# Side chains at a minibinder interface

The target was methylated-DNA--protein-cysteine methyltransferase from Alteromonadaceae.

Target sequence: MVDVAIQSKILKTLSIVPSGYVISYGQLADLAGLPGKARLVGKCLKGSDVTTRWHRVIRADGKIAFPAGSELAEEQRSLLVSEGVVVRNHRVNMKIYGWKPSLYTLLAELDQ

Starting binder sequence: SEAEVRAVIQDYEDKVAETNAIYEAFKAKPGLSEREEANAKRKYQQFLRYLYYEMLRGLRALQ

Structure prediction before any mutation:
């Protein structure tokens, strides 16, 4: 069970990841102000049906976390492909598609 | 390779310099409340930490 305040921080941060980009579980945790809590991000996303951008979250090594061929993996691939993200061999190239915000983004988007 | 390692470190250093410049420009704005300044400082420190771990991740990916 994920604390509502923690879930809110994670979902708010995820809401600003733009289409065509991906973020790792660890990156999302760090940017949400929850360093070291990448596992909690995964738990938060699994337990929430209001998350519309869950497909943009992947492992730091670029691998989709769901088993290859599973329904969730295929859904995530389809959504990423529709946004212009190339998925090959169950992986996304994080150098190309990894979201790279600046402090400006955090001050403008997360200051509220 | 050495060139790839240097590029990762240089990218980190460039981003830190950019981050410092953004923070200084933000602090120079007139009319900032104490709360706004404290929040900006917290975000700045958090983002610097994020950049450091991103650099470490990039270096690890070259191993």
């Amino acid at each position: 069970m994920v604390d509502v305040a923690i879930q809110s921080k994670i979902l708010k941060t995820l809401s600003i990841v733009p289409s065509g980009y991906v973020i790792s579980y660890g990156q999302l945790a760090d940017l949400a102000g929850l360093p070291g809590k990448a596992r909690l991000v995964g738990k938060c996303l699994k337990g929430s049906d209001v998350t519309t951008r869950w497909h943009r979250v992947i492992r730091a090594d670029g691998k989709i976390a769901f088993p290859a061929g599973s329904e969730l993996a295929e859904e995530q691939r389809s959504l990423l492909v529709s946004e212009g993200v190339v998925v090959r061999n169950h992986r996304v190239n994080m150098k190309i598609y990894g979201w790279k915000p600046s402090l400006y983004t955090l001050l403008a988007e997360l200051d509220q | 390779s050495e060139a790839e390692v240097r590029a990762v470190i240089q990218d980190y250093e460039d981003k830190v310099a950019e981050t410092n410049a953004i923070y200084e420009a933000f602090k120079a704005k007139p009319g900032l409340s104490e709360r706004e300044e404290a929040n900006a400082k917290r975000k700045y420190q958090q983002f610097l930490r994020y950049l450091y771990y991103e650099m470490l991740r990039g270096l690890r990916a070259l191993q």

All structures were computed, and every effect on binding was judged from a structure prediction model's assessment of the interface, with nothing measured.

## Binder helices facing target L103 to Q112

Round 1 made the replacement T19->V in binder helix 1, where the threonine rested against target L103. Predicted binding was far weaker, and the starting design remained the current lead. The variant could not be placed on the target with confidence, so no contacts explained the loss. Valine is about the size of threonine but has a methyl in place of the hydroxyl, which suggests that the hydroxyl mattered even beside a leucine.

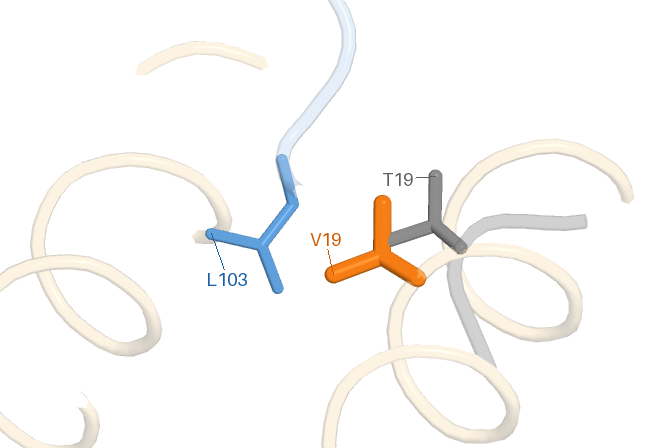
T19->V beside target L103, with the old side chain in gray, the new one in orange and target residues in blue. Dashes in these pictures mark polar contacts in a single prediction; a bond that most other predictions lack is treated as absent in the text.

Round 2 tested E36->I in binder helix 2, at a glutamate with no lasting contact to the target. Predicted affinity increased, and this variant became the current lead. I36 lay against target Q112, while binder N39 gained contact with target L110 and binder Q46 with target G33. Binder K43 lost its packing with target L107, and Q46 its hydrogen bond to the backbone of target L31. A nonpolar side chain probably gave the target's tail a better surface to settle on.

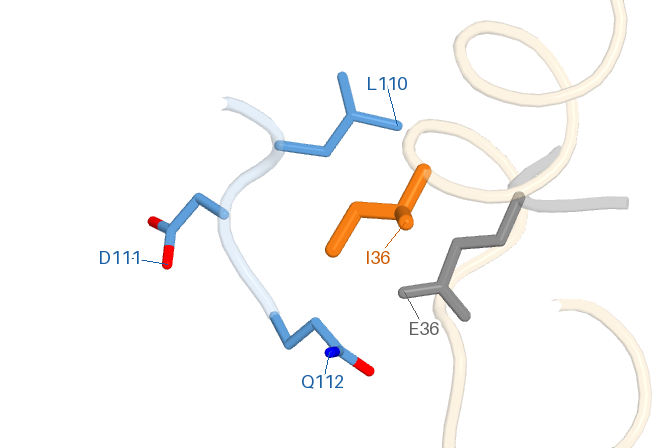
E36->I with target L110, D111 and Q112.

Round 3 introduced F26->V in binder helix 1, where the ring leaned on target L107. The variant was predicted to bind more weakly than the current lead and was set aside. V26 only grazed L107, although binder K43 regained contact with that leucine. Valine was probably too short to span the gap the ring had filled.

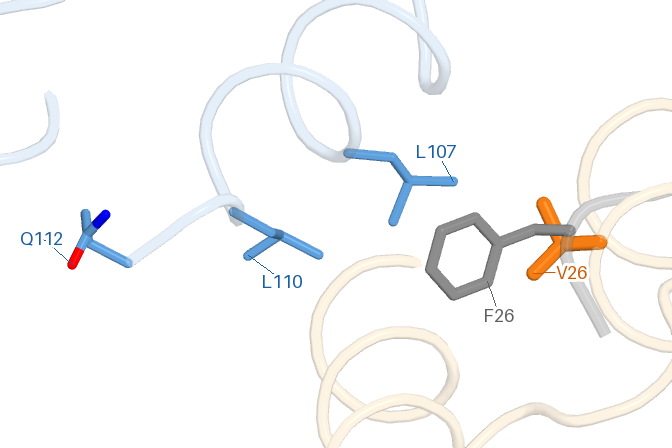
F26->V with target L107, L110 and Q112.

## The nonpolar patch around target L31, L106 and L107

In round 4, F47->H changed a helix 2 residue of the binder that nestled among target L31, P101, S102, L103 and L106. Predicted affinity decreased sharply. H47 still met S102, L103 and L106 but no longer reached L31 or P101. Its smaller, more polar ring seemed a poor match for a largely nonpolar site assembled from separate stretches of the target chain.

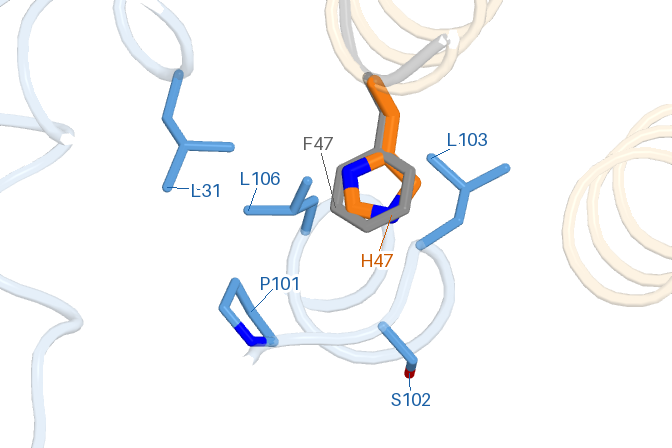
F47->H among target L31, P101, S102, L103 and L106.

Round 5 made F47->V, exchanging the same binder ring, between target L31 and L106, for a small branched group. Predicted binding was far weaker than for the current lead, and no reliable bound arrangement emerged. Nonpolar character alone was apparently insufficient. Valine would leave much of the site empty, and its branching near the backbone is also unfavorable in a helix.

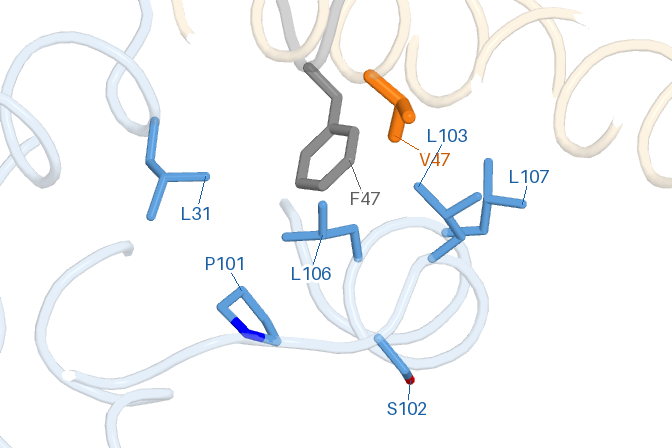
F47->V among target L31, P101, S102, L103, L106 and L107.

Round 6 returned to the binder ring beside target L107 with F26->M. Predicted affinity decreased, so phenylalanine stayed. M26 did reach L107, and a missing contact therefore could not explain the result. Taken with the valine variant, this suggested that a broad, rigid ring covered the leucine better than either a short or a flexible chain.

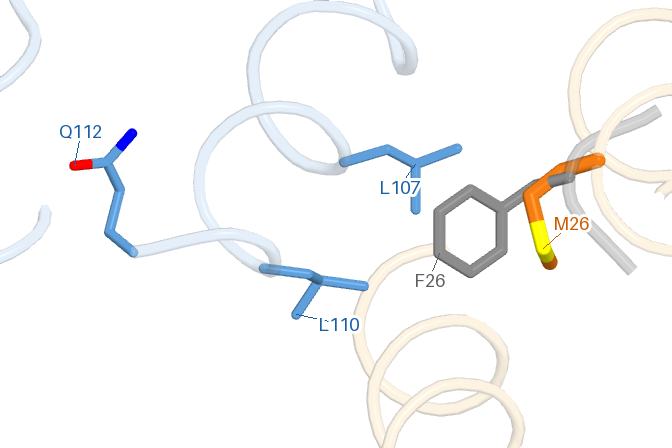
F26->M with target L107, L110 and Q112.

## The target loop at G33 and the binder's connecting loop

Round 7 placed Q46->H in binder helix 2, where the glutamine touched target G33. This design was predicted to bind more weakly and was not carried forward. H46 met both G33 and P35 of the target, and binder K43 gained contact with target L110. The added contacts did not account for the outcome, though a rigid ring may have adapted less well than glutamine to the target's backbone.

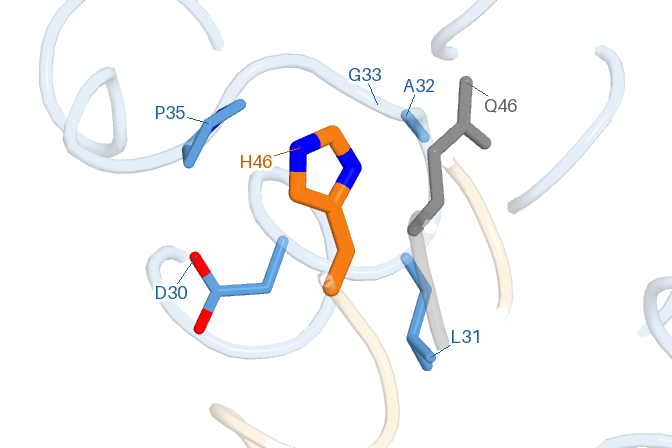
Q46->H near target D30, L31, A32, G33 and P35.

Round 8 made K29->Q in the loop between the binder's helices, where the lysine had no consistent target partner. Predicted binding was essentially unchanged, and the current lead was kept. Q29 found no steady partner either, so the positive charge at this position probably contributed little.

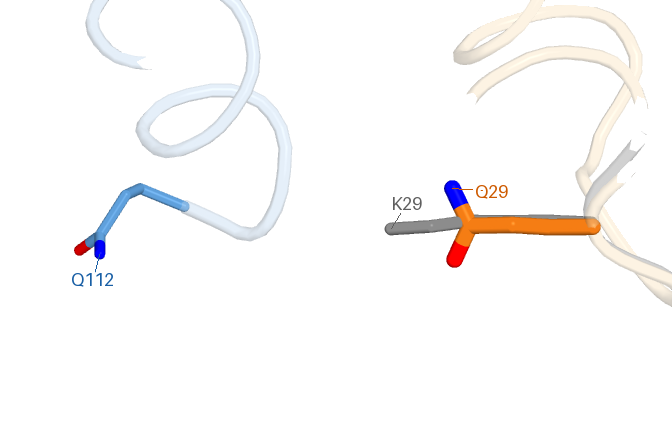
K29->Q with target Q112.

## Target Q27 and D30, and the binder's loop

Round 9 tested R57->K in binder helix 2, at an arginine that formed a salt bridge with target D30. Predicted affinity stayed about the same, and arginine was retained. K57 preserved the salt bridge, while binder K43 gained packing against target L107 and L110. A positive charge within reach of D30 seemed to serve whichever side chain carried it.

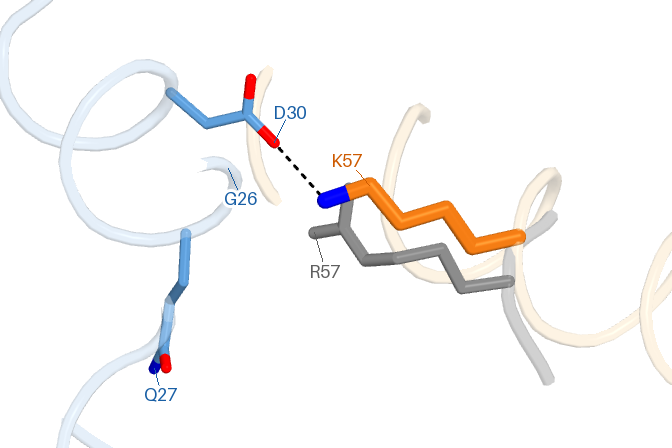
R57->K near target G26, Q27 and D30.

In round 10, Y50->F removed a hydroxyl from binder helix 2. The tyrosine had hydrogen-bonded to target Q27 and lain against target Q27, D30 and L31. The variant was predicted to bind about as tightly as the current lead, which stayed in place. F50 touched target Q27, L31 and P101, and binder E54 now supplied a hydrogen bond to Q27. The hydroxyl appeared dispensable, perhaps because the ring did most of the work or because E54 compensated.

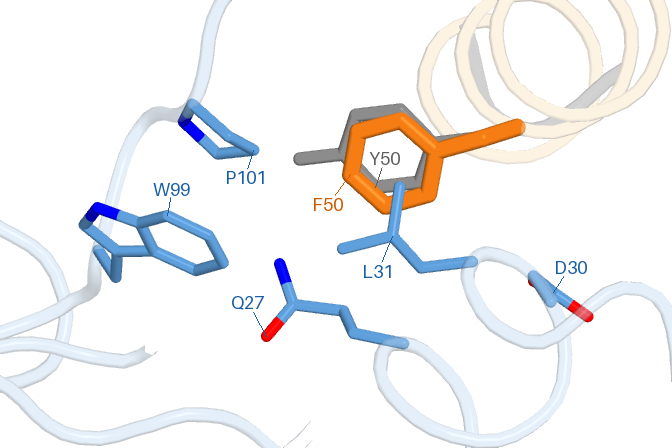
Y50->F among target Q27, D30, L31, W99 and P101.

Round 11 revisited the binder's loop with K29->G, removing a side chain that had no stable hold on the target. There was little change in predicted affinity, and lysine was kept. G29 likewise made no persistent contact. With glutamine and glycine both tolerated, this position seemed to lie outside the working interface.

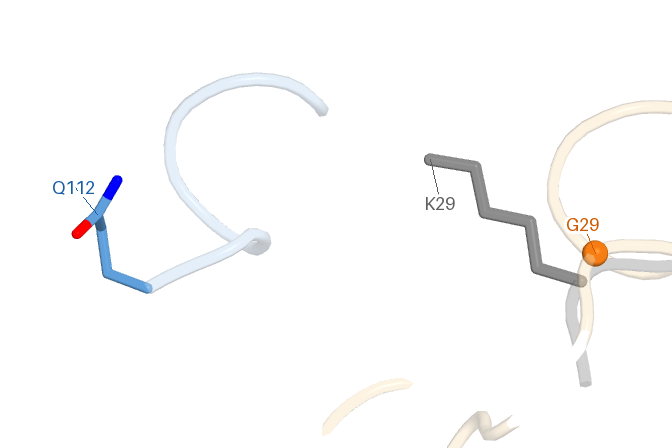
K29->G with target Q112.

## Aromatic residues of binder helix 2

Round 12 brought F47->L to the binder position enclosed by target L31, P101, S102, L103 and L106. Predicted binding was weaker, though the loss was smaller than with histidine or valine. L47 kept P101, L103 and L106 but lost L31 and S102, and binder Y23 came into contact with target L103. The series suggested that both bulk and nonpolar character counted here, with leucine only partly standing in for phenylalanine.

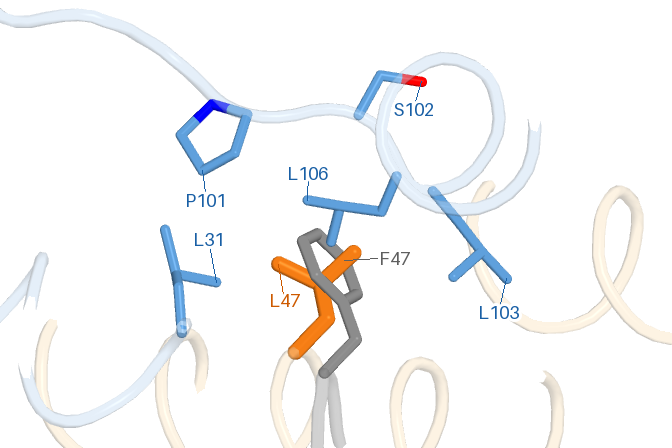
F47->L among target L31, P101, S102, L103 and L106.

Round 13 made Y44->V at a binder tyrosine that sat against target L103. A large decrease in predicted affinity followed. V44 still touched L103, but binder F47 lost contact with target L31, and binder Y50 lost its hydrogen bond to target Q27. The bulky tyrosine may have held the two proteins in an orientation that let those neighbors engage.

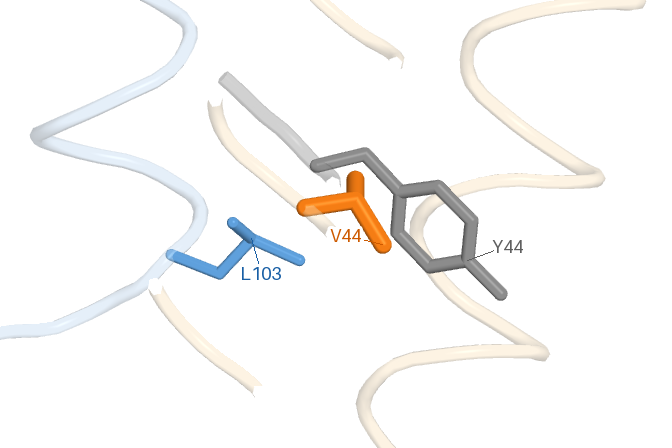
Y44->V beside target L103.

Round 14 tested Y50->L, replacing the binder ring that covered target Q27, D30 and L31 and hydrogen-bonded to Q27. The design was predicted to bind far more weakly, leaving the current lead unchanged. Its position on the target was too uncertain for contacts to be read. Since phenylalanine had been tolerated, the likelier cause was loss of the flat aromatic surface rather than of the hydroxyl.

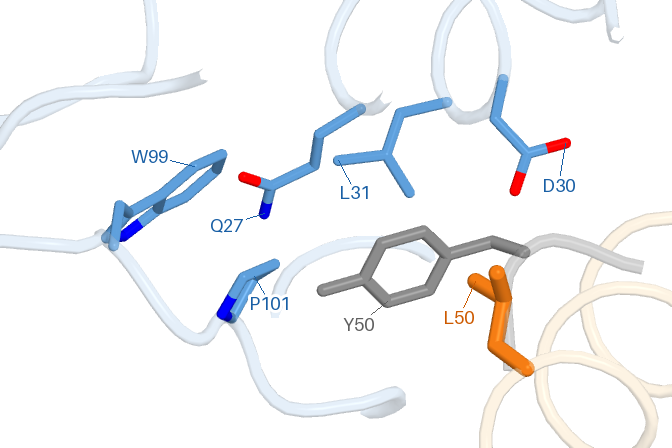
Y50->L among target Q27, D30, L31, W99 and P101.

## Helix 2 opposite target D30 and L110

Round 15 introduced Y53->R in binder helix 2, where the tyrosine rested on target D30 and P35. Predicted binding was stronger, and the variant, which also carried I36, became the current lead. R53 kept both contacts and added a salt bridge to D30. Arginine probably suited this spot because its long stem could still pack while its charged tip paired with the aspartate.

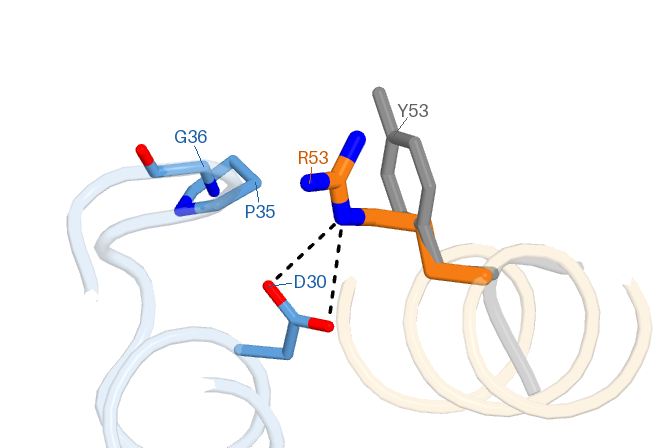
Y53->R near target D30, P35 and G36.

Round 16 made K43->L in the same binder helix. In the current lead, this lysine only brushed target L103, L107 and L110. The variant was predicted to bind more tightly, and the replacement was kept. L43 settled against target L106, L107 and L110. Binder Q46 recovered its hydrogen bond to the backbone of target L31, while binder N39 lost contact with target L110. Leucine could plausibly join this nonpolar cluster without the cost of stripping water from a charged group.

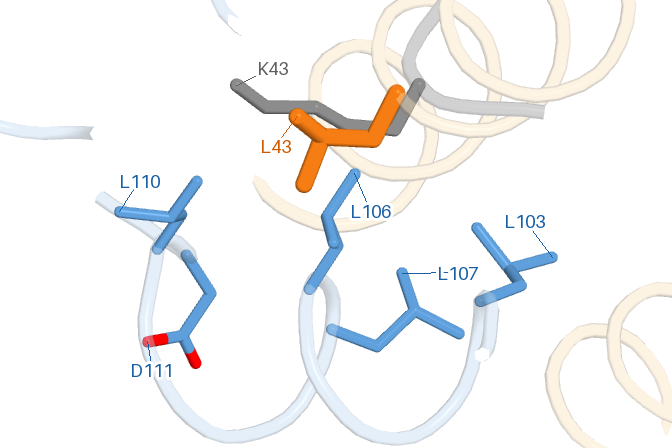
K43->L among target L103, L106, L107, L110 and D111.

## The whole interface

The best design overall carried E36->I/K43->L/Y53->R. Its predicted binding was far stronger than that of the starting design, and its interface was modelled with confidence.

Final binder sequence: SEAEVRAVIQDYEDKVAETNAIYEAFKAKPGLSERIEANAKRLYQQFLRYLYREMLRGLRALQ

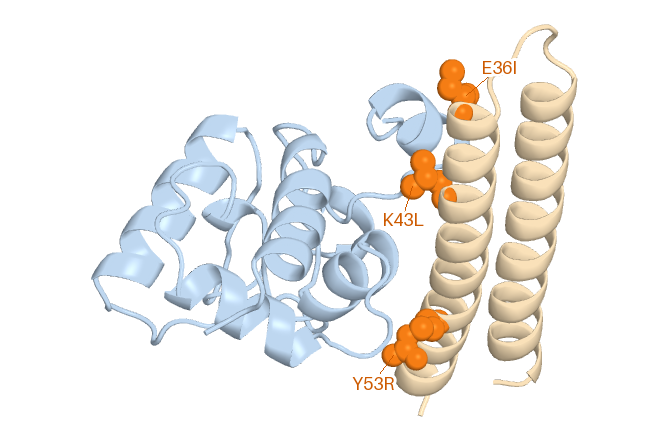
The final complex, with the target in pale blue, the binder in pale orange and side chains that differ from the start as orange spheres.

The predictions favored a binder with large aromatic side chains on the target's leucine-rich surface. Binder F47 bridged target L31 and the stretch from P101 to L106, supported by binder Y44 at target L103 and binder F26 at target L107. Binder position 50 called for a ring, either tyrosine or phenylalanine, over target Q27 and L31. On helix 1, threonine was preferred to valine at position 19, while I22 touched target L103 and Y104 but was never varied.

Around that core, the predictions favored leucine at binder position 43 and isoleucine at 36, both nonpolar partners for the target's C-terminal region. Opposite target D30 they favored positive charge, with arginine at binder position 53 and either arginine or lysine at 57. Glutamine was preferred to histidine at binder position 46, whereas loop position 29 tolerated both alternatives tried. For predicted affinity, the main things to avoid were trading the rings at binder positions 26, 44, 47 and 50 for smaller side chains, putting a polar ring at 47, and exchanging T19 for valine.